Designing a nanobody against a DUF2267 protein

The target is a DUF2267 domain-containing protein from Cyanophyceae.

Target sequence: MASHHAFLEKVKTKGNLNDLDEAKNAAEVVFRTMRDVMSNEAVERVEEELDKSATDEVEDLWEDTNPIVSFLSKIRPQLKIKPENFLVRLRQEGNLPERDAETIIKAVFSATKEELSPERIQEVASYLPGEIQEMWQQA

Starting nanobody, numbered sequentially along its chain: QLQLVESGGGLVQAGGSLRLSCTASGSTSIMGWFRQGPGKEREFVAYILVRSGGTYYADSVKGRFTISRDNAKNTLYLQMNSLKSEDTAVYYCAAKILVYSTNIVWGKGTRVTVSS

A model of the two together, with the target as the first chain:
């Protein structure tokens, strides 16, 4: 058993998911949605802290990127996303339509916060809309 | 500070092949190749994500060029096959320490000339 599954095992367990594939899909969608609402600078600061992590799994999930635009480093759009769209994205884009989206989002948040400094945790919270911010804080 | 050193450029006949190399002096998360032909602007060729191995290519080189990396040697490669005269350019290695950084480190370039 390799330590590089530790993050996804946490997501699976806390999210009441069936397997690591479901956990990976959930983490990918939650991370993509977080990045979509954060500034480029905040995304880079999170990436920097995850780069120092002992596990490549979390950083790899965070680094999912749009090919050409990301390399040339043009500012990508920072989106305004309503809290309910976080839940909808998870169910639809994560292929998890029958799951408790709040539980899964909190599972990803909880596992992610274990890898970040208090300063970065607070910074991420400042970008999250409405009840999603509350879920981040509770997780 | 991260430094990139390219090699492998040269003169080759159309239809031929060349392999370019680029060695990085430090840690990277994304590496790629760009090229600048005579009188043209620098254009994207290909890149690779260091950890996942995901690769992306410009349409003009798909199926002819292959980007790869030797993690142990911290070396990026570009295998160029079925070369055409329009592939003539100075080829530049590029890298970022973090994928979402705005800071791109560039190599000095290596010249590829494709003769008919």
């Amino acid at each position: 058993m390799a330590s590089h599954h530790a993050f996804l095992e946490k997501v699976k367990t806390k999210g009441n998911l069936n397997d690591l594939d479901e956990a990976k899909n959930a983490a990918e969608v939650v991370f993509r949605t977080m990045r979509d609402v954060m500034s480029n600078e905040a995304v880079e600061r999170v990436e920097e802290e995850l780069d120092k992590s002992a596990t490549d799994e979390v950083e790899d999930l965070w680094e999912d990127t749009n090919p050409i635009v990301s390399f040339l480093s043009k500012i990508r759009p920072q989106l305004k996303i309503k809290p309910e769209n976080f839940l909808v994205r998870l169910r639809q884009e994560g292929n998890l339509p029958e799951r408790d989206a709040e539980t899964i989002i909190k599972a990803v948040f909880s596992a992610t916060k274990e890898e970040l400094s208090p300063e970065r945790i607070q910074e991420v919270a400042s970008y999250l809309p409405g009840e999603i911010q509350e879920m981040w804080q509770q997780a | 500070q991260l430094q990139l050193v390219e090699s492998g450029g040269g003169l080759v006949q159309a239809g031929g092949s060349l392999r370019l190399s680029c060695t990085a002096s430090g840690s990277t998360s994304i590496m790629g190749w760009f090229r600048q032909g005579p009188g043209k602007e620098r254009e994207f060729v290909a890149y690779i994500l260091v950890r996942s191995g995901g690769t992306y290519y410009a349409d003009s080189v798909k199926g002819r060029f292959t980007i790869s990396r030797d993690n142990a040697k911290n070396t990026l490669y570009l295998q160029m096959n079925s070369l055409k005269s329009e592939d003539t350019a100075v080829y530049y290695c590029a890298a970022k320490i973090l994928v979402y950084s705005t800071n791109i480190v560039w190599g000095k370039g290596t010249r590829v000339t494709v003769s008919s």

All structures and binding outcomes here are computed predictions, with no affinity measurements behind them.

Trial 1. In the computational model, does Ser29Lys + Ile30Phe + Leu98Ile tighten or loosen the complex? In the starting nanobody, our first template, Ser29 grazes target Glu47, Glu59 and Glu63, Ile30 rests on target Phe71, and Leu98 lies against target Glu47, Glu48 and Asp51.

Result: The modelled complex loosens greatly, so the template stays. No reliable bound structure emerges to show which mutation is responsible.

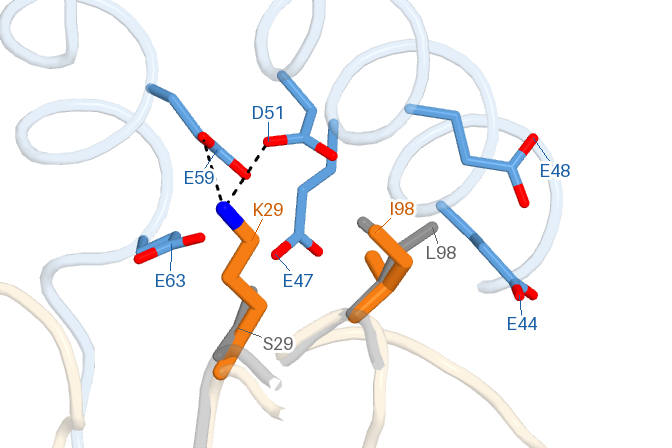
Leu98Ile and Ser29Lys (old side chains gray, new orange) with target Glu47, Asp51 and Glu59 (blue). In every panel, a dashed line is a polar contact in that particular model; the text counts only contacts that most of the models share.

Trial 2. Is binding lost with Ser29Lys + Tyr100Phe + Ile104Thr? Ser29 only brushes the target. Tyr100 hydrogen-bonds to target Arg35 and the Asp64 backbone while touching Val43, Glu44 and Glu63, and Ile104 covers target Phe71 and Leu72.

Result: No, predicted binding improves, and this becomes the template. Lys29 forms salt bridges to target Asp51 and Glu59, Phe100 sits among target Arg35, Val43, Glu47, Trp62 and Glu63, and Thr104 has no lasting contact. Charge pairing plausibly helps, though no mutation is isolated.

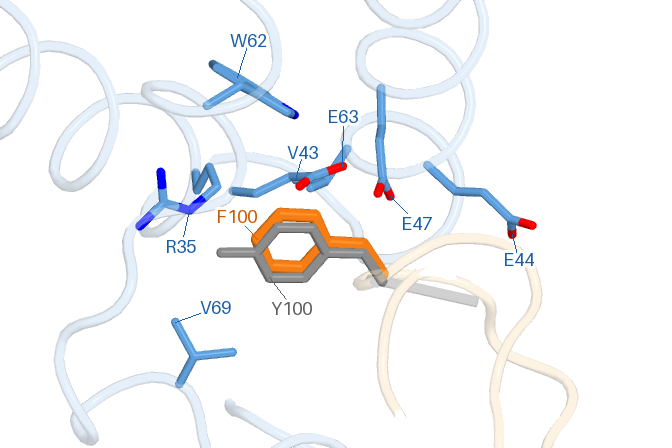
Tyr100Phe with target Arg35, Val43 and Trp62.

Trial 3. Does Tyr47Ile + Lys96Phe + Leu98Arg help, hurt or change nothing? Tyr47 skims target Thr65 to Pro67, Lys96 leans on target Phe71, and Leu98 meets target Glu44, Glu47 and Glu48.

Result: It hurts predicted binding and is dropped. Yet Ile47 reaches target Ile68 and Phe71, Phe96 touches target Phe71 and Lys74, and Arg98 forms a salt bridge with target Glu44. These attractive contacts do not explain the decline.

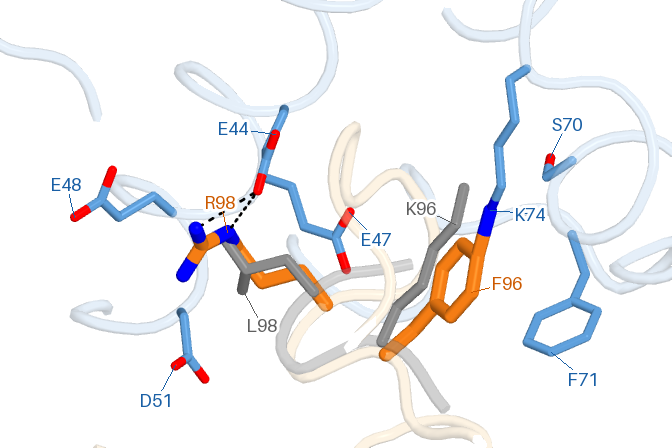
Leu98Arg and Lys96Phe with target Glu44, Phe71 and Lys74.

Trial 4. If the Tyr56Thr variant were made, would it lose grip? Tyr56 has no persistent contact with the target.

Result: No, its predicted grip stays about the same, and the template stands. Thr56 just grazes target Ile68, suggesting a peripheral position.

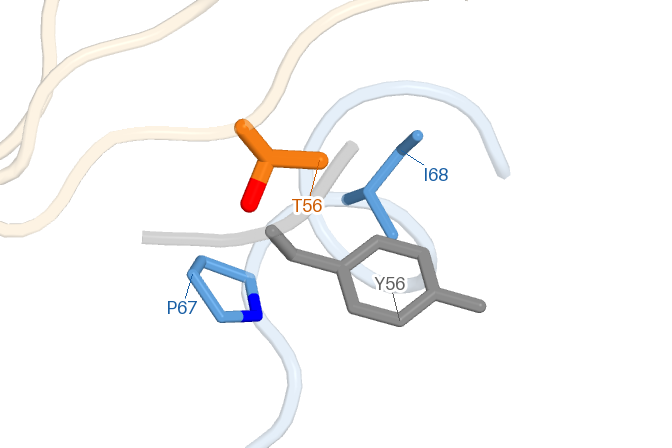
Tyr56Thr with target Pro67 and Ile68.

Trial 5. Does Lys29Ser + Ile30Val + Phe100Tyr tighten or loosen the complex? Lys29 pairs with target Asp51 and Glu59, Ile30 touches target Phe71, and Phe100 nestles against target Arg35, Val43 and Trp62.

Result: The modelled complex loosens, with no dependable binding geometry, and the variant is discarded. Serine cannot form lysine's salt bridges, a likely cost, but the shorter valine or the restored tyrosine hydroxyl may also matter.

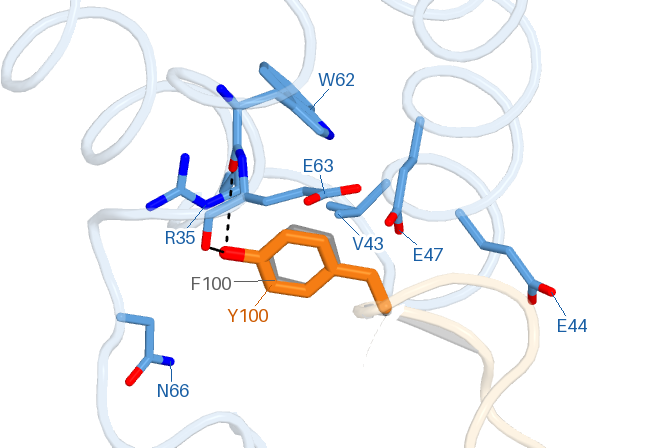
Phe100Tyr with target Arg35, Val43 and Trp62.

Trial 6. Is binding lost with Arg51Tyr + Tyr56Phe + Phe100Trp? Arg51 forms salt bridges with target Asp56 and Asp60, Tyr56 lacks a steady partner, and Phe100 occupies the site around target Val43 and Trp62.

Result: Yes, predicted binding declines, so the template is kept. Tyr51 touches target Asp60 without pairing charges, Phe56 meets target Ile68, and Trp100 hydrogen-bonds to the target's Trp62 backbone. The lost salt bridges may outweigh these additions.

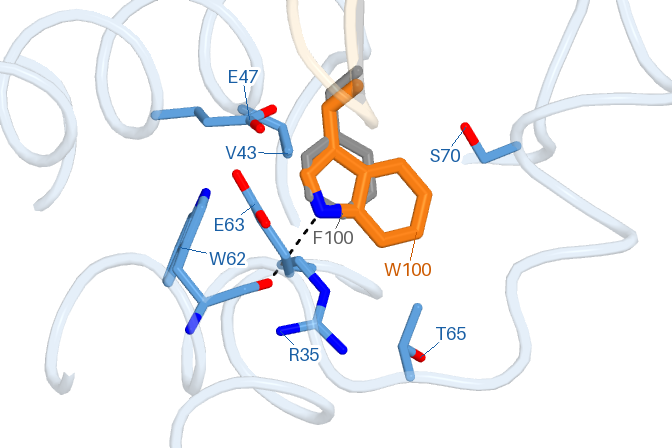
Phe100Trp with target Arg35, Trp62 and Thr65.

Trial 7. How would you rate Arg51Glu + Tyr56Phe + Val99Tyr: helpful, harmful or neutral? Arg51 pairs with the target's aspartates, Tyr56 remains free, and Val99 touches target Glu63 while its backbone hydrogen-bonds to target Glu47.

Result: Very harmful to predicted binding, and not retained. The nanobody cannot be placed with confidence. Glu51 probably repels the aspartates that arginine attracted, and the bulkier Tyr99 may crowd its site.

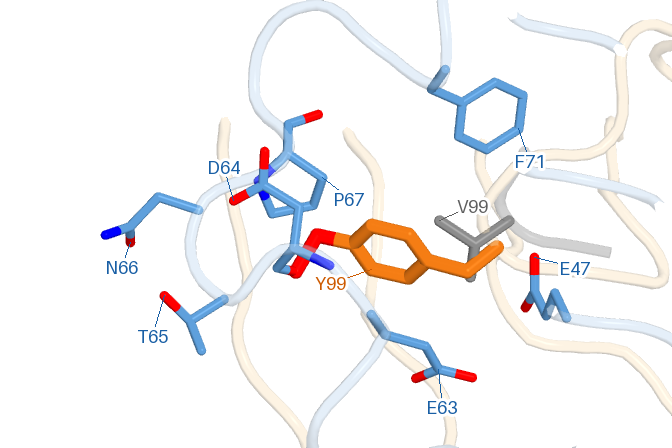
Val99Tyr with target Glu47 and Glu63.

Trial 8. Would the nanobody lose grip with Tyr56Met, which swaps an unengaged ring for a flexible side chain?

Result: No, its computed grip is about the same, and the template holds. Met56 lies against target Pro67 and Ile68, but this hydrophobic contact brings no clear benefit.

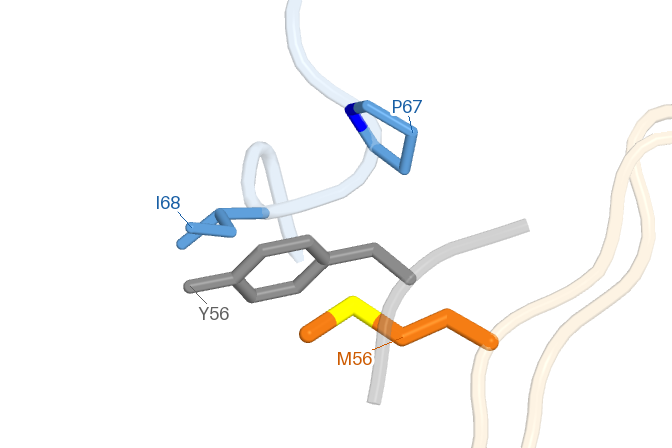
Tyr56Met with target Pro67 and Ile68.

Trial 9. Does Ile30Val + Ile97Lys + Leu98Gly tighten or loosen the complex? Ile30 contacts target Phe71, Ile97 has no regular partner, and Leu98 lies along target Glu44, Glu47 and Glu48.

Result: It loosens the modelled complex and is set aside. Val30 still reaches target Phe71 and Lys97 finds no partner, while Gly98 scarcely meets target Glu47. Glycine's missing side chain and extra flexibility are plausible causes.

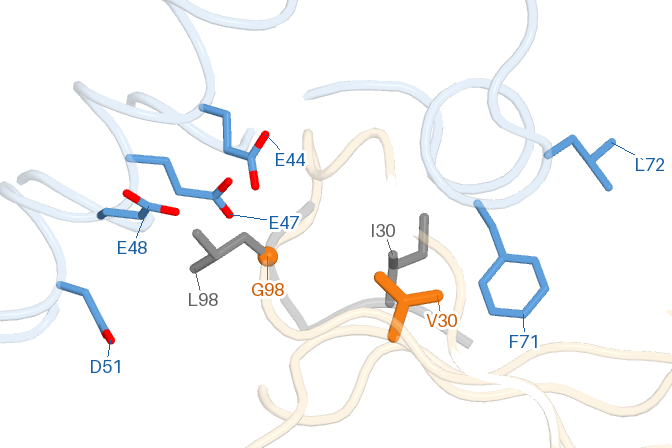
Leu98Gly and Ile30Val with target Glu47, Glu48 and Phe71.

Trial 10. Is binding lost with Ser52Asn + Tyr56Ala + Leu98Glu? Of the old residues, only Leu98 is steadily engaged, against target Glu44, Glu47 and Glu48.

Result: Yes, predicted binding falls sharply, and the template is unchanged. No convincing complex forms in the model. Repulsion between Glu98 and the target's glutamates is a likely contributor.

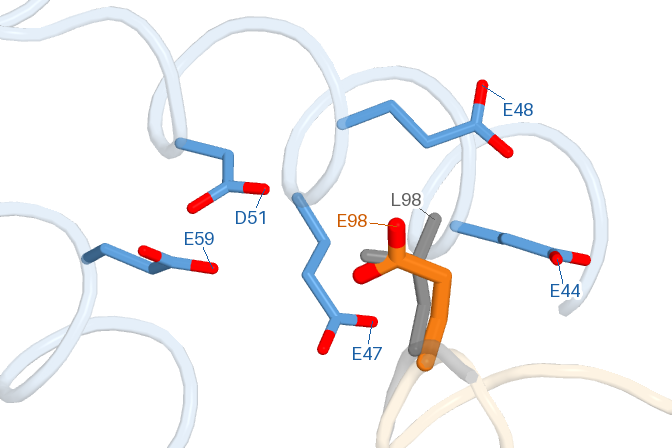
Leu98Glu with target Glu44, Glu47 and Glu48.

Trial 11. Is Ile30Leu helpful, harmful or neutral? Ile30 rests on target Phe71.

Result: Roughly neutral in the prediction, so Ile30 stays. Leu30 touches target Pro67 as well as Phe71, and the similarly sized hydrophobic side chains seem interchangeable here.

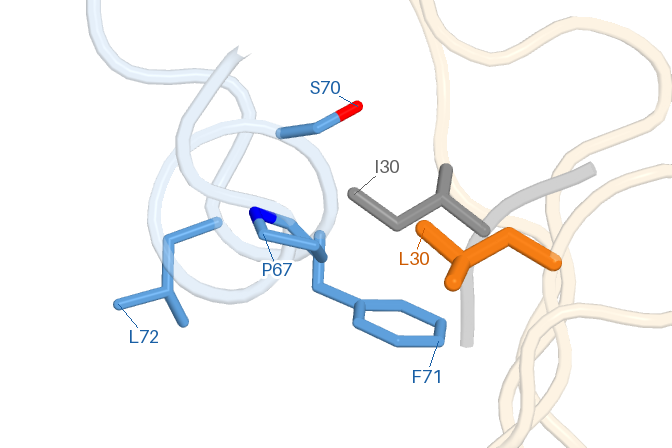
Ile30Leu with target Pro67 and Phe71.

Trial 12. If the Leu49Arg variant were made, would it lose grip? Leu49 makes no sustained target contact in this template.

Result: No, its grip is expected to tighten, and it becomes the template. Arg49 hydrogen-bonds to the backbone of target Glu63 and Thr65. The gain probably comes from a longer side chain that can donate hydrogen bonds, with a charge suited to this acidic region.

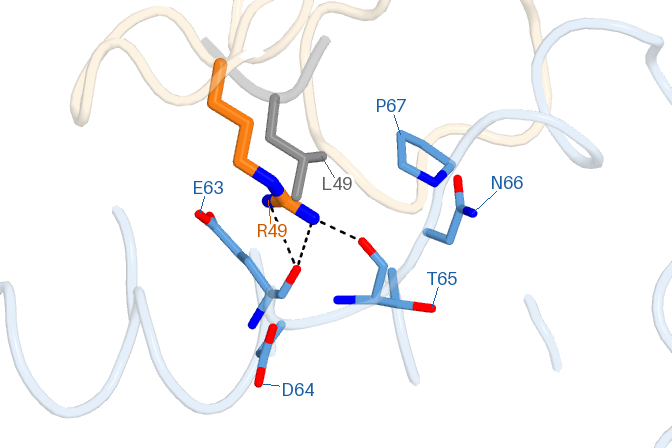
Leu49Arg with target Glu63, Asp64 and Thr65.

Trial 13. Does Lys96Phe + Phe100Val + Ser101His tighten or loosen the complex? Lys96 touches target Phe71, Phe100 fills the site by target Arg35, Val43 and Trp62, and Ser101 brushes target Glu44 and Glu47.

Result: The modelled complex loosens greatly, leaving no trustworthy arrangement, and the mutations are dropped. Valine may underfill the aromatic site, though Lys96Phe also appeared in the unsuccessful trial 3.

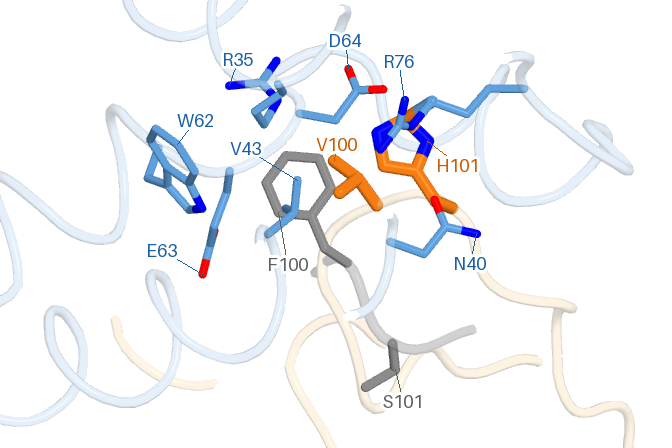
Phe100Val and Ser101His with target Arg35, Val43 and Trp62.

Trial 14. Is binding lost with Tyr47Leu? The nanobody's Tyr47 now lies against target Pro67 and Ile68.

Result: No, predicted binding strengthens, and Leu47 enters the template. It keeps those contacts and adds target Phe71, suggesting a better fit to this hydrophobic patch in the present setting, although some contacts elsewhere disappear.

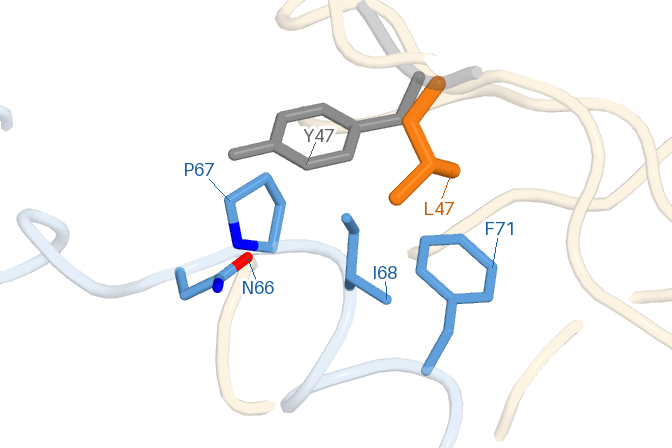
Tyr47Leu with target Pro67, Ile68 and Phe71.

Trial 15. Does Ile30Phe help, hurt or change nothing? Ile30 currently touches target Pro67 and Phe71.

Result: It hurts predicted binding, so the template stays. Phe30 meets the same target residues, and the contacts do not explain the loss. The larger ring may fit awkwardly among its present neighbors.

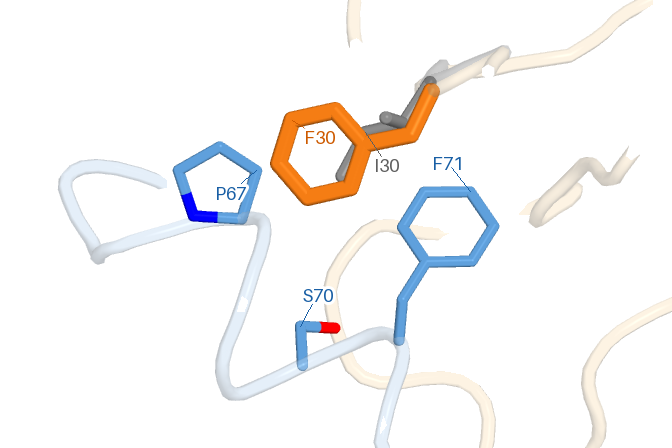
Ile30Phe with target Pro67, Ser70 and Phe71.

Trial 16. Would an Ile30Phe + Leu47Tyr + Leu98Ile variant lose grip? Ile30 and Leu47 share target Pro67 and Phe71, Leu47 also meets target Ile68, and Leu98 touches target Glu47, Glu48 and Asp51.

Result: No, its predicted grip tightens, making this the template. Phe30 now spans target Thr65, Pro67, Ser70 and Phe71, Tyr47 keeps leucine's partners, and Ile98 meets target Glu44, Glu47 and Glu48. Since Ile30Phe alone was unfavorable and Leu47Tyr reverses an earlier gain, these positions probably depend on one another, though Leu98Ile's own share is unknown.

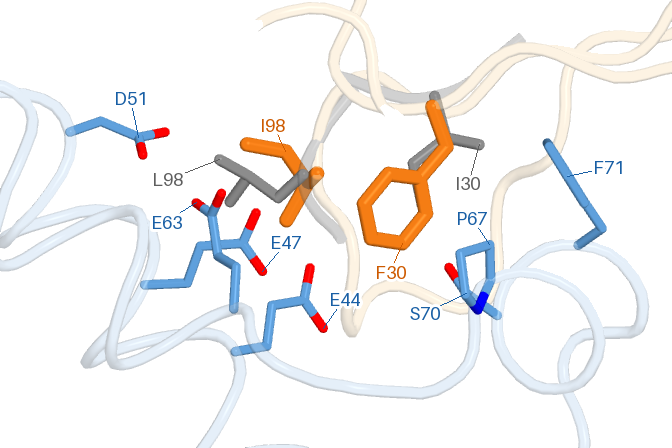
Leu98Ile and Ile30Phe with target Glu44, Glu47, Pro67 and Phe71.

Trial 17. Does Arg51Tyr + Val99Trp + Phe100Met tighten or loosen the complex? Arg51 pairs with target Asp56, Glu59 and Asp60, Val99 touches target Glu63, and Phe100 sits against target Arg35, Val43 and Trp62.

Result: It greatly loosens the modelled complex and is not kept. Without a credible bound structure, lost salt bridges, crowding by Trp99 and removal of the Phe100 ring all remain possible causes.

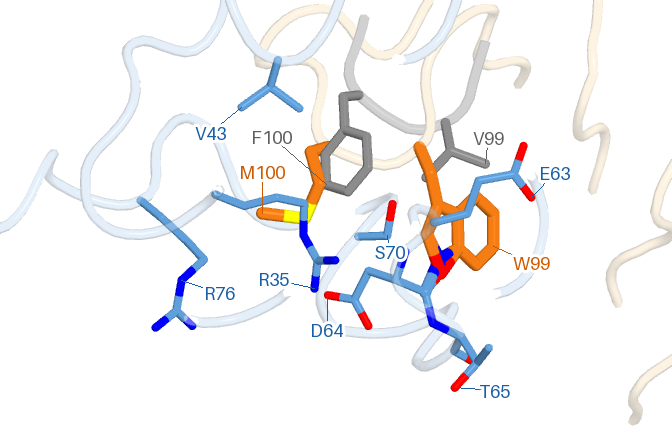
Phe100Met and Val99Trp with target Arg35, Val43 and Glu63.

The best design comes from trial 16 and is predicted to bind far better than the start, with a confidently modelled interface. It carries Ser29Lys + Ile30Phe + Leu49Arg + Leu98Ile + Tyr100Phe + Ile104Thr.

Final sequence: QLQLVESGGGLVQAGGSLRLSCTASGSTKFMGWFRQGPGKEREFVAYIRVRSGGTYYADSVKGRFTISRDNAKNTLYLQMNSLKSEDTAVYYCAAKIIVFSTNTVWGKGTRVTVSS

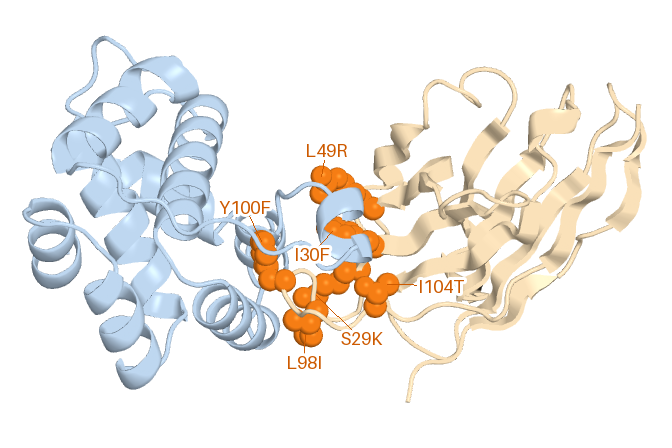
The final complex, with the target pale blue, the nanobody pale orange and side chains that differ from the start as orange spheres.

The predictions favor positive charge facing the target's acidic surface: Lys29 against target Glu47, Asp51, Glu59 and Glu63, and Arg51 against target Asp56, Glu59 and Asp60. Arg49, whose benefit is seen in isolation, reaches the target backbone at Thr65.

They also favor hydrophobic cover for target Pro67, Ile68, Phe71 and Leu72, supplied by nanobody Phe30, Phe34, Phe44 and Tyr47, with Lys96 alongside. Nanobody positions 30, 47 and 98 are best judged together, with leucine or isoleucine at 98. Phenylalanine at 100 suits the site around target Arg35, Val43 and Trp62, while the backbones of Val99 and Phe100 hold target Glu47. Nanobody position 56 tolerates threonine or methionine without gain.

The predictions argue against acidic residues at nanobody positions 51 and 98, removing the positive charge at 29, 51 or 96, glycine or arginine at 98, large aromatics at 99, and replacing Phe100. Each of these warnings comes from combined mutations, so treat it as a likely risk whose individual cost is unknown.